Side-chain swaps in a nanobody against a Jannaschia AsnC family protein

Target, an AsnC family protein from Jannaschia: MNCVFVQIRCKPATAYKVAEAIALREIHSELYSTSGEYDLLVKLYIPKDKDVGLYINDNLLDIEGIERTLTTLTFRTF

Starting nanobody, numbered sequentially like the target: DVQLVESGGGLVQAGGSLRVSCAASGRTLSAYNMGWFRQAPGKEREFVAAITWSDDSTYYADSVKGRFTISRDSAKNTVYLQMNSLKPEDTAVYYCAATNDESIALAPISQFYRYWGQGTQVTVSS

Here is the predicted structure of the unmutated complex.
């Protein structure tokens, strides 16, 4: 499993709908609302046999209400 | 949603120059990180160049550095790729792509681009 974090900025008044959509897809290990430049933080475990870019694009980025994302790949846990 | 249409491809002699364009409709390109990719026959699509929405920072594949320049004209909702000192190995279909993901480390990765144009053929003769 590849561990990936995605920070999500939502369009005005959409953060709860976006979070609900993510929860219904059951793709996340953790989902948080956050302060600052982004509204949500998603932790994903992506199967190693899946392309990370396609997985995120197909399962997350098409959700209505998402304005921008910032994807962070991880390489190792300490 | 955004629709992307490339234009400006054609036949050019080695050492020549060509500018390809990517026009957007539906949404403004200033809301997206933009990339150019290319695919030669029988090869995988490869990264060429990218430009960020936030500050127009640019990134290039090693094979085109110093020869190609990506730029954006927000008023025309258009991204350009100026290709100078063209070589026969630059022959490919050139694709414009857009993403609303802000990661710079992912700019060379085609799978992170959500929207794609149909491509424009660039042929460089020796």
């Amino acid at each position: 499993m590849n561990c990936v974090f995605v920070q999500i900025r939502c369009k005005p008044a959409t953060a709860y709908k976006v979070a609900e959509a993510i929860a219904l897809r059951e793709i996340h290990s953790e989902l948080y609302s956050t302060s600052g430049e982004y509204d949500l933080l998603v932790k994903l475990y992506i199967p190693k046999d899946k392309d990370v870019g396609l997985y995120i694009n197909d399962n997350l980025l098409d959700i209505e209400g998402i304005e921008r994302t910032l994807t962070t790949l991880t390489f190792r846990t300490f | 949603d955004v629709q992307l249409v490339e234009s400006g491809g054609g036949l050019v002699q080695a050492g020549g120059s060509l500018r390809v364009s990517c026009a957007a409709s539906g949404r403004t390109l200033s809301a997206y990180n933009m990339g150019w990719f290319r695919q030669a026959p029988g090869k995988e699509r490869e990264f060429v160049a990218a430009i960020t929405w936030s500050d127009d920072s640019t990134y290039y594949a090693d094979s085109v550095k110093g020869r190609f320049t990506i730029s954006r004209d927000s008023a025309k909702n258009t991204v350009y790729l100026q290709m100078n000192s063209l070589k026969p190995e630059d022959t490919a279909v050139y694709y414009c792509a857009a993403t609303n993901d802000e990661s710079i480390a992912l700019a060379p990765i085609s799978q992170f681009y959500r929207y794609w144009g149909q491509g424009t053929q660039v042929t460089v003769s020796s």

All structures and changes in binding described here come from computation, not measurement.

(1) The mutant with p.Trp53Asp in CDR2 and p.Asp101Tyr in CDR3 is expected to be a weaker binder than the starting nanobody, which remains the parent sequence. Neither has a reliably modelled placement on the target, so contacts cannot explain the difference.

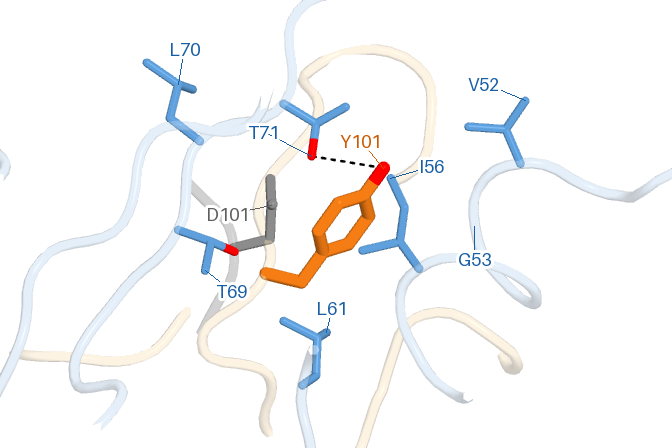
The p.Asp101Tyr swap near target Thr69, Leu70 and Thr71, with the old side chain gray, the new one orange and target residues blue. These views use one predicted model apiece and draw its polar contacts as dashes; the text goes by what most predictions agree on, which may be fewer bonds.

(2) For p.Asn100Leu in CDR3, the predicted effect is positive, and the swap is kept. The nanobody now takes a defined position, with Leu100 against target Arg68 and their respective chains joined by a backbone hydrogen bond from Leu100 to target Thr69. Leucine may help seat the loop along this target strand.

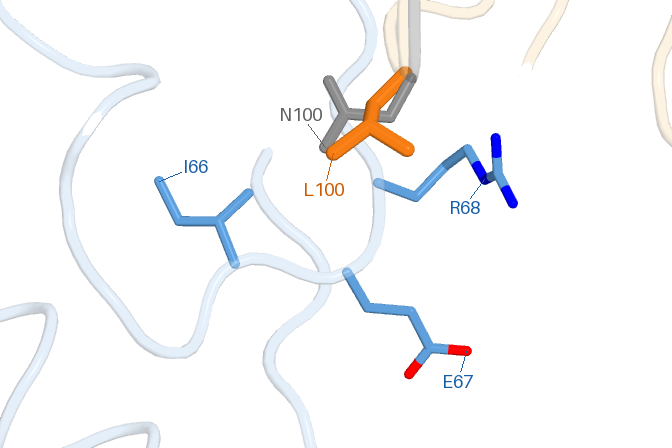
The p.Asn100Leu swap beside target Ile66, Glu67 and Arg68.

(3) Combining p.Tyr32Phe in CDR1 with p.Ser103Asn in CDR3 gives an expected stronger binder and a new parent sequence. Position 32 has no persistent target contact, and Asn103 hydrogen-bonds to the target Thr71 backbone as serine did. Binder Glu102 gains a hydrogen bond to target Tyr38, and packing shifts along the strand, with Leu100 leaving target Arg68. Neither swap can be credited alone.

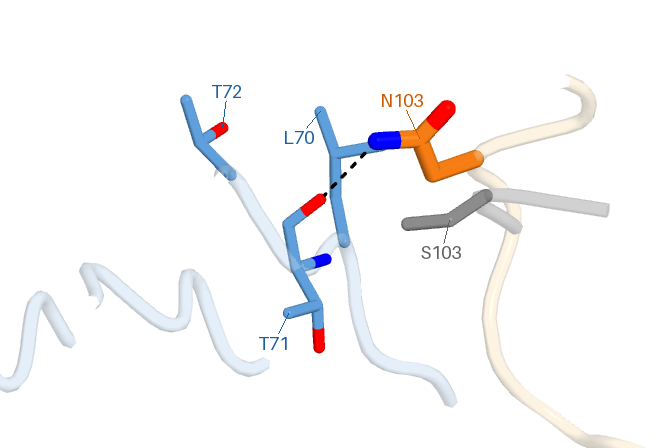
The p.Ser103Asn swap beside target Leu70, Thr71 and Thr72.

(4) The predicted effect of p.Asp101Ser is strongly negative. In the parent sequence, Asp101 hydrogen-bonds to target Thr69 and Thr71, including the latter's backbone, and rests against target Leu70. The mutant cannot be placed reliably, probably because serine's short hydroxyl side chain cannot replace a carboxylate that accepts several hydrogen bonds at once.

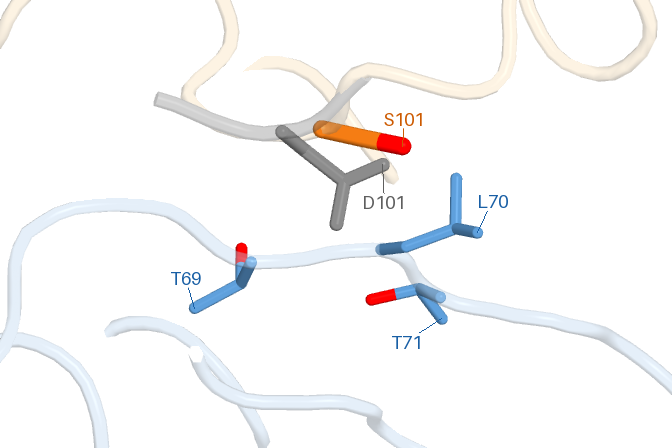
The p.Asp101Ser swap beside target Thr69, Leu70 and Thr71.

(5) With p.Arg114Val in CDR3, the nanobody is expected to be a weaker binder. Arg114 hydrogen-bonds to the target Asn57 backbone and lies against target Leu61 and Asp62, whereas valine reaches only Leu61. The lost length and hydrogen bonding apparently outweigh a new salt bridge between binder Glu102 and target Arg9.

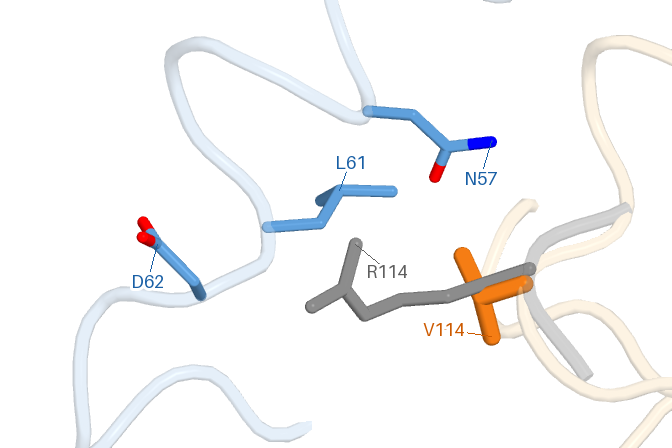
The p.Arg114Val swap beside target Asn57, Leu61 and Asp62.

(6) The CDR3 swap p.Phe112Trp has a large negative predicted effect. Phe112 sits against Val52 and Gly53 in a target helix, but with tryptophan no dependable binding position emerges. The larger ring system may not fit this close to the helix.

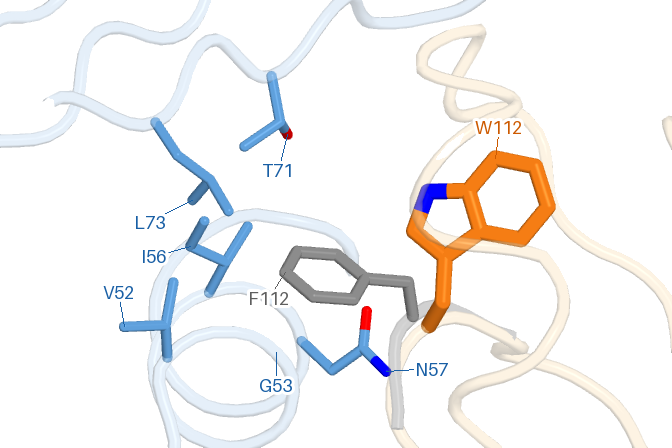
The p.Phe112Trp swap near target Val52, Gly53 and Ile56.

(7) A mutant carrying p.Ser30His in CDR1, p.Trp53Leu, and p.Leu106Arg and p.Phe112Ile in CDR3 is expected to be a much weaker binder. In the parent sequence, Ser30 grazes target Arg68, Trp53 rests on it, and Leu106 covers target Thr71 and Leu73. The mutant's placement is uncertain. A charge at the largely nonpolar site of Leu106 is one possible cause among the four swaps.

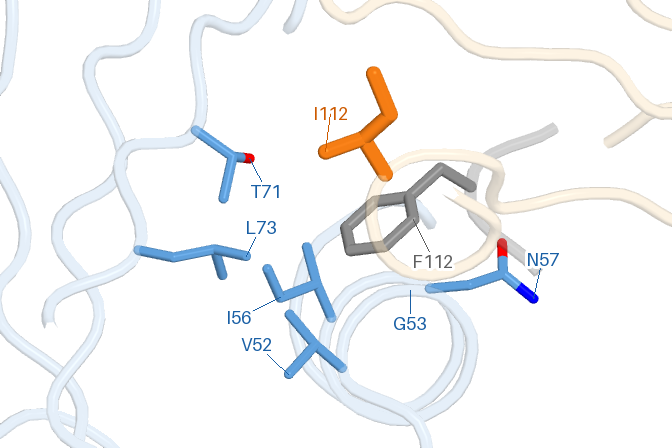
The p.Phe112Ile swap near target Val52, Gly53 and Ile56.

(8) Together, p.Asp101Glu and p.Phe112Ile have a negative predicted effect. Glu101 preserves the aspartate's contacts, consistent with a carboxylate suiting this site. Ile112 retains target Gly53 but loses target Val52, and binder Gln111 and Arg114 lose their hydrogen bonds to target Asn57. A looser hold on the helix may be responsible, though neither swap is isolated.

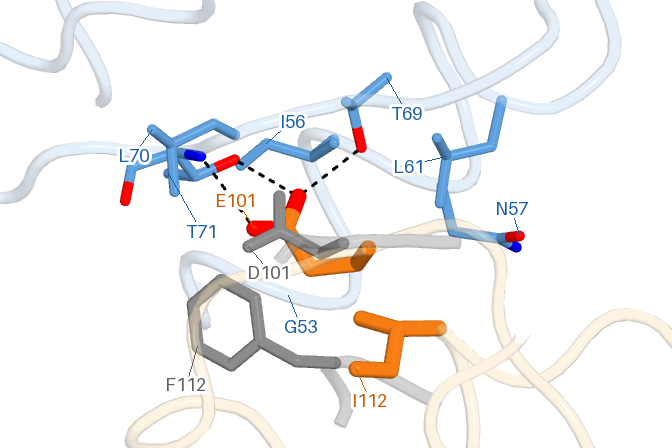
The p.Asp101Glu and p.Phe112Ile swaps near target Gly53, Asn57, Thr69 and Thr71.

(9) The p.Asn33Ala mutant, altered in CDR1, is expected to be a stronger binder and becomes the parent sequence. Neither residue touches the target consistently, so the effect is probably indirect. The binder's Ser30 backbone now hydrogen-bonds to target Arg68, and Phe32 lies against that arginine while Trp53 leaves it. The smaller side chain may let CDR1 settle differently.

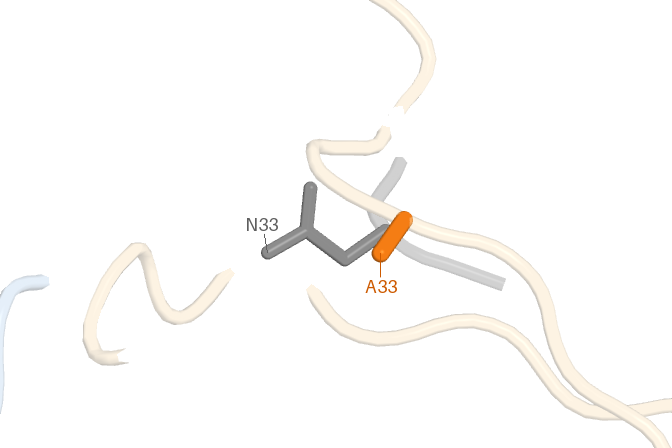
The p.Asn33Ala swap, with no target residue close enough to be drawn.

(10) For p.Asp101Met with p.Tyr113Trp, both in CDR3, the predicted effect is strongly negative, and the model finds no reliable placement. Methionine cannot reproduce the hydrogen bonds from Asp101 to the target threonines. Tyr113 only brushes target Asn57, although the added bulk of tryptophan could also contribute.

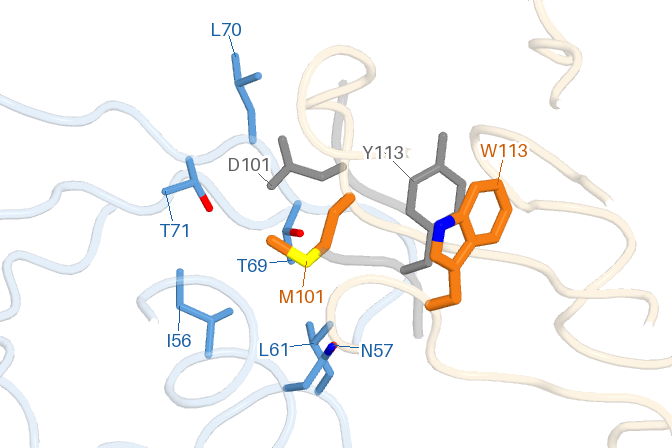
The p.Asp101Met and p.Tyr113Trp swaps near target Asn57, Thr69 and Thr71.

(11) Introducing p.Ser30Leu, p.Phe32Met, p.Gln111Met and p.Phe112Ser yields an expected much weaker binder with no settled position. The first pair alters CDR1 where it holds target Arg68. The second alters CDR3 at the target helix, where Gln111 lies against Asp51, Gly53 and Leu54. Losing both aromatic rings is plausibly costly, but the contributions cannot be separated.

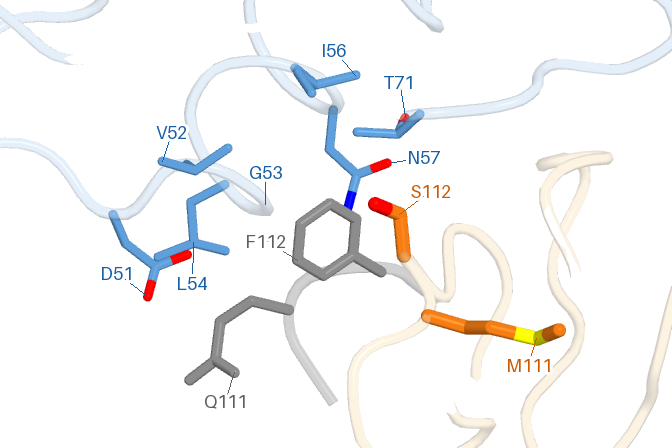
The p.Gln111Met and p.Phe112Ser swaps near target Asp51, Val52, Gly53 and Leu54, with the mutant laid onto the parent sequence's pose.

(12) The predicted effect of p.Leu29Phe, p.Ser30Arg, p.Asp101Ser and p.Tyr113His together is strongly negative, with no trustworthy placement. Leu29 and Tyr113 have little target contact to lose, while Arg30 could repel target Arg68. Removing Asp101 may be explanation enough, given mutant 4.

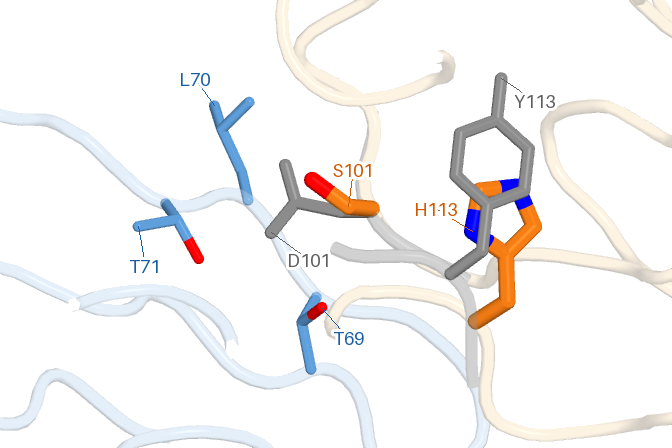
The p.Asp101Ser and p.Tyr113His swaps, with target Thr69, Leu70 and Thr71.

(13) With p.Leu100Phe and p.Leu106Phe, the predicted effect is about neutral, and the parent sequence stands. Phe100 keeps the backbone pairing with target Thr69, which needs no particular side chain. Phe106 touches target Leu73 as well as Thr71, where the parent sequence's leucine touches only Thr71. Both positions appear to tolerate a larger hydrophobic residue.

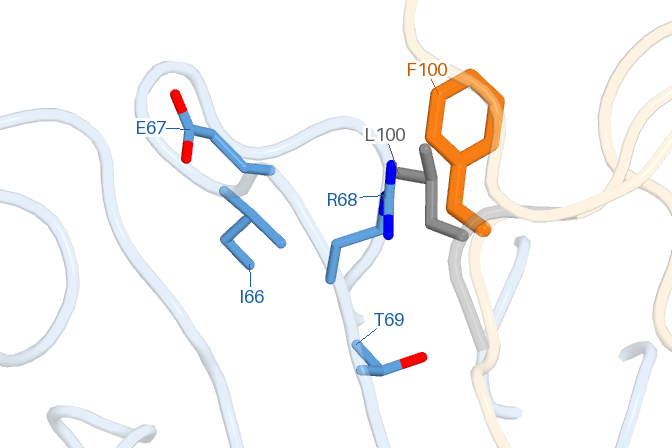
The p.Leu100Phe swap beside target Glu67, Arg68 and Thr69.

(14) The p.Phe112Tyr mutant is expected to be a much weaker binder. Tyr112 hydrogen-bonds to target Asp51 but gives up the phenylalanine's contacts with target Val52 and Thr71. The whole nanobody shifts, and its Glu102 loses the salt bridge to target Arg9. The added hydroxyl seems not to fit the original site, so the new hydrogen bond comes at a high price.

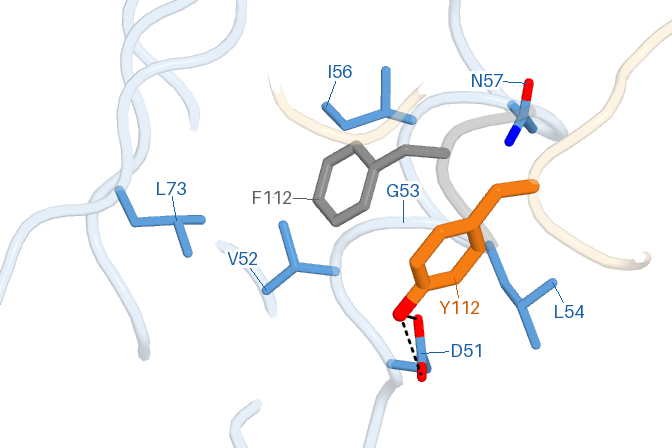
The p.Phe112Tyr swap near target Asp51, Val52, Gly53 and Leu54.

(15) Pairing p.Phe32Ser with p.Glu102Lys in CDR3 has a large negative predicted effect and leaves the placement unresolved. Glu102 forms salt bridges with target Arg9 and Arg68 and hydrogen-bonds to target Tyr38, so lysine would bring positive charge into an already positive patch. Serine also removes the ring lying against target Arg68, and either change could matter.

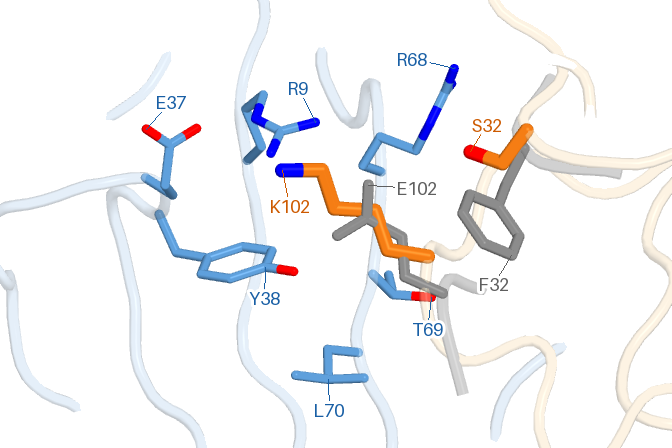
The p.Glu102Lys and p.Phe32Ser swaps near target Arg9, Tyr38 and Arg68, with the mutant laid onto the parent sequence's pose.

(16) A much weaker binder is expected from p.Arg114Gly. In this parent sequence Arg114 lies against target Leu61, whereas glycine only skims target Asn57 and Leu61. As with valine, shortening the side chain seems costly, and glycine may also loosen the base of CDR3.

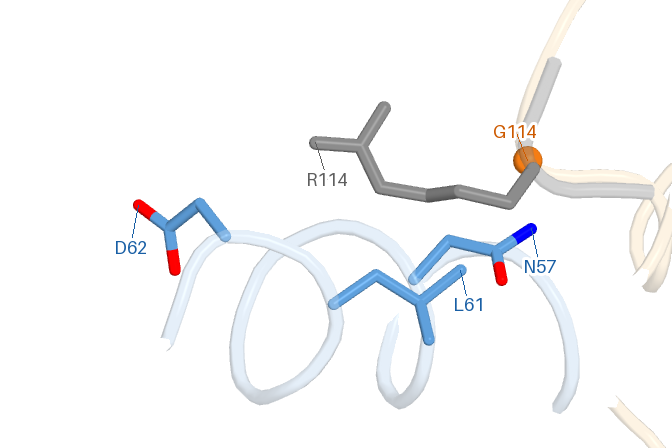
The p.Arg114Gly swap beside target Asn57, Leu61 and Asp62.

(17) For p.Ser30Gly with p.Leu106Ile, the predicted effect is strongly negative. Gly30 keeps the backbone hydrogen bond to target Arg68, but neighboring Ala31 loses its own, and Ile106 no longer rests on target Thr71. Greater flexibility in CDR1, a poor fit of isoleucine's branching near the backbone, or both may be responsible.

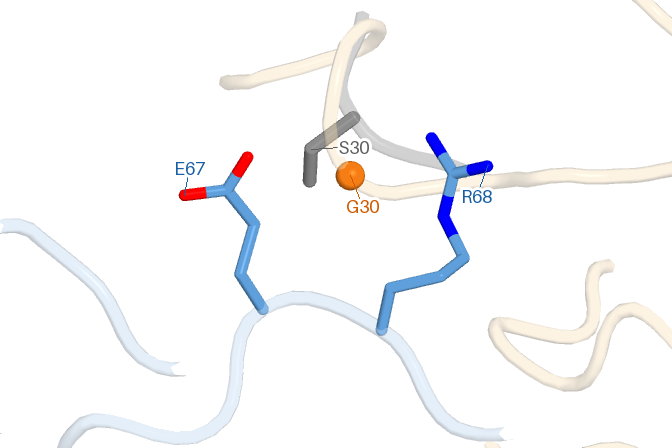
The p.Ser30Gly swap beside target Glu67 and Arg68.

(18) The mutant with p.Thr52Ile in CDR2 and p.Gln111Gly is expected to be a stronger binder, and both swaps are kept. Position 52 has no lasting target contact. Gly111 gives up the glutamine's packing but keeps its backbone hydrogen bond to target Asn57 and adds one to the target Leu54 backbone. Glycine may allow a closer approach to the helix, although Ile52 could help indirectly.

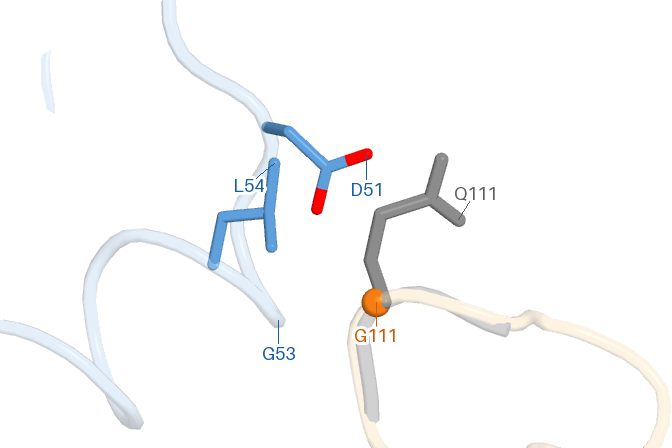
The p.Gln111Gly swap beside target Asp51, Gly53 and Leu54.

(19) Combining p.Ala31Ile and p.Met34Ile in CDR1 with p.Ala107Leu and p.Ile109Leu in CDR3 has a positive predicted effect, and all four are kept. Ile31 retains the backbone hydrogen bond to target Arg68, while the other three positions make no regular target contact. The binder's Leu29 backbone now also bonds to target Arg68. Better internal loop packing is possible, but the contacts single out no swap.

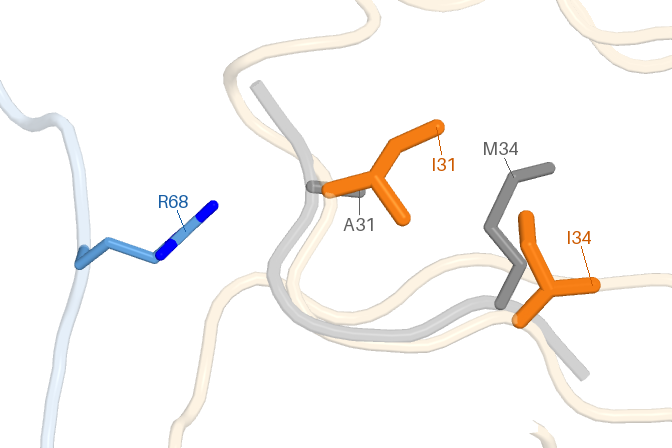
The p.Ala31Ile and p.Met34Ile swaps, with target Arg68.

Mutant 19 is the best design overall. It accumulates the swaps of mutants 2, 3, 9, 18 and 19, has a confidently modelled interface, and is expected to be a much stronger binder than the starting nanobody.

Final sequence: DVQLVESGGGLVQAGGSLRVSCAASGRTLSIFAIGWFRQAPGKEREFVAAIIWSDDSTYYADSVKGRFTISRDSAKNTVYLQMNSLKPEDTAVYYCAATLDENIALLPLSGFYRYWGQGTQVTVSS

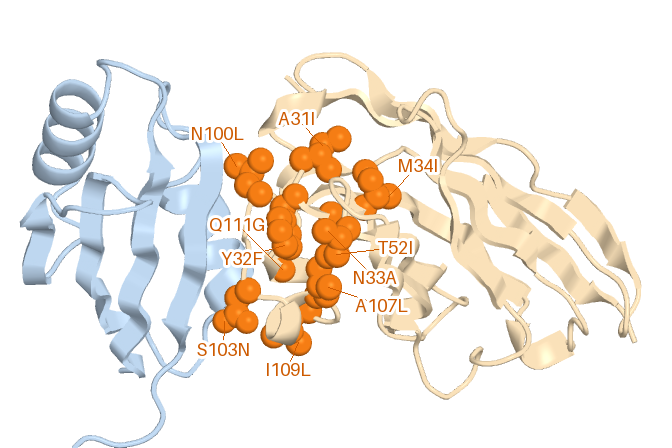
The final complex, with the target pale blue, the binder pale orange and side chains that differ from the start shown as orange spheres.

The predictions favor a binder that holds both the target strand from Arg68 to Leu73 and the helix from Val52 to Asn57. Along the strand, they favor a carboxylate at binder position 101, best represented by aspartate, for target Thr69 and Thr71, and glutamate at 102 for target Arg9, Arg68 and Tyr38. Leucine or phenylalanine suits 100 and 106, while Asn103 bonds to the target Thr71 backbone. CDR1 holds target Arg68 through the backbone of residues 29 to 31 and the Phe32 ring, with a small alanine favored at 33.

At the helix, the predictions favor phenylalanine at binder position 112, a long arginine at 114 reaching target Asn57, Leu61 and Asp62, and backbone bonding from 111, where glycine is accommodated. They disfavor serine at 101, tyrosine or tryptophan at 112, and valine or glycine at 114. On the weaker evidence of combined swaps, they also argue against positive charge at 30, 102 or 106, isoleucine at 106 or 112, and loss of the ring at 32.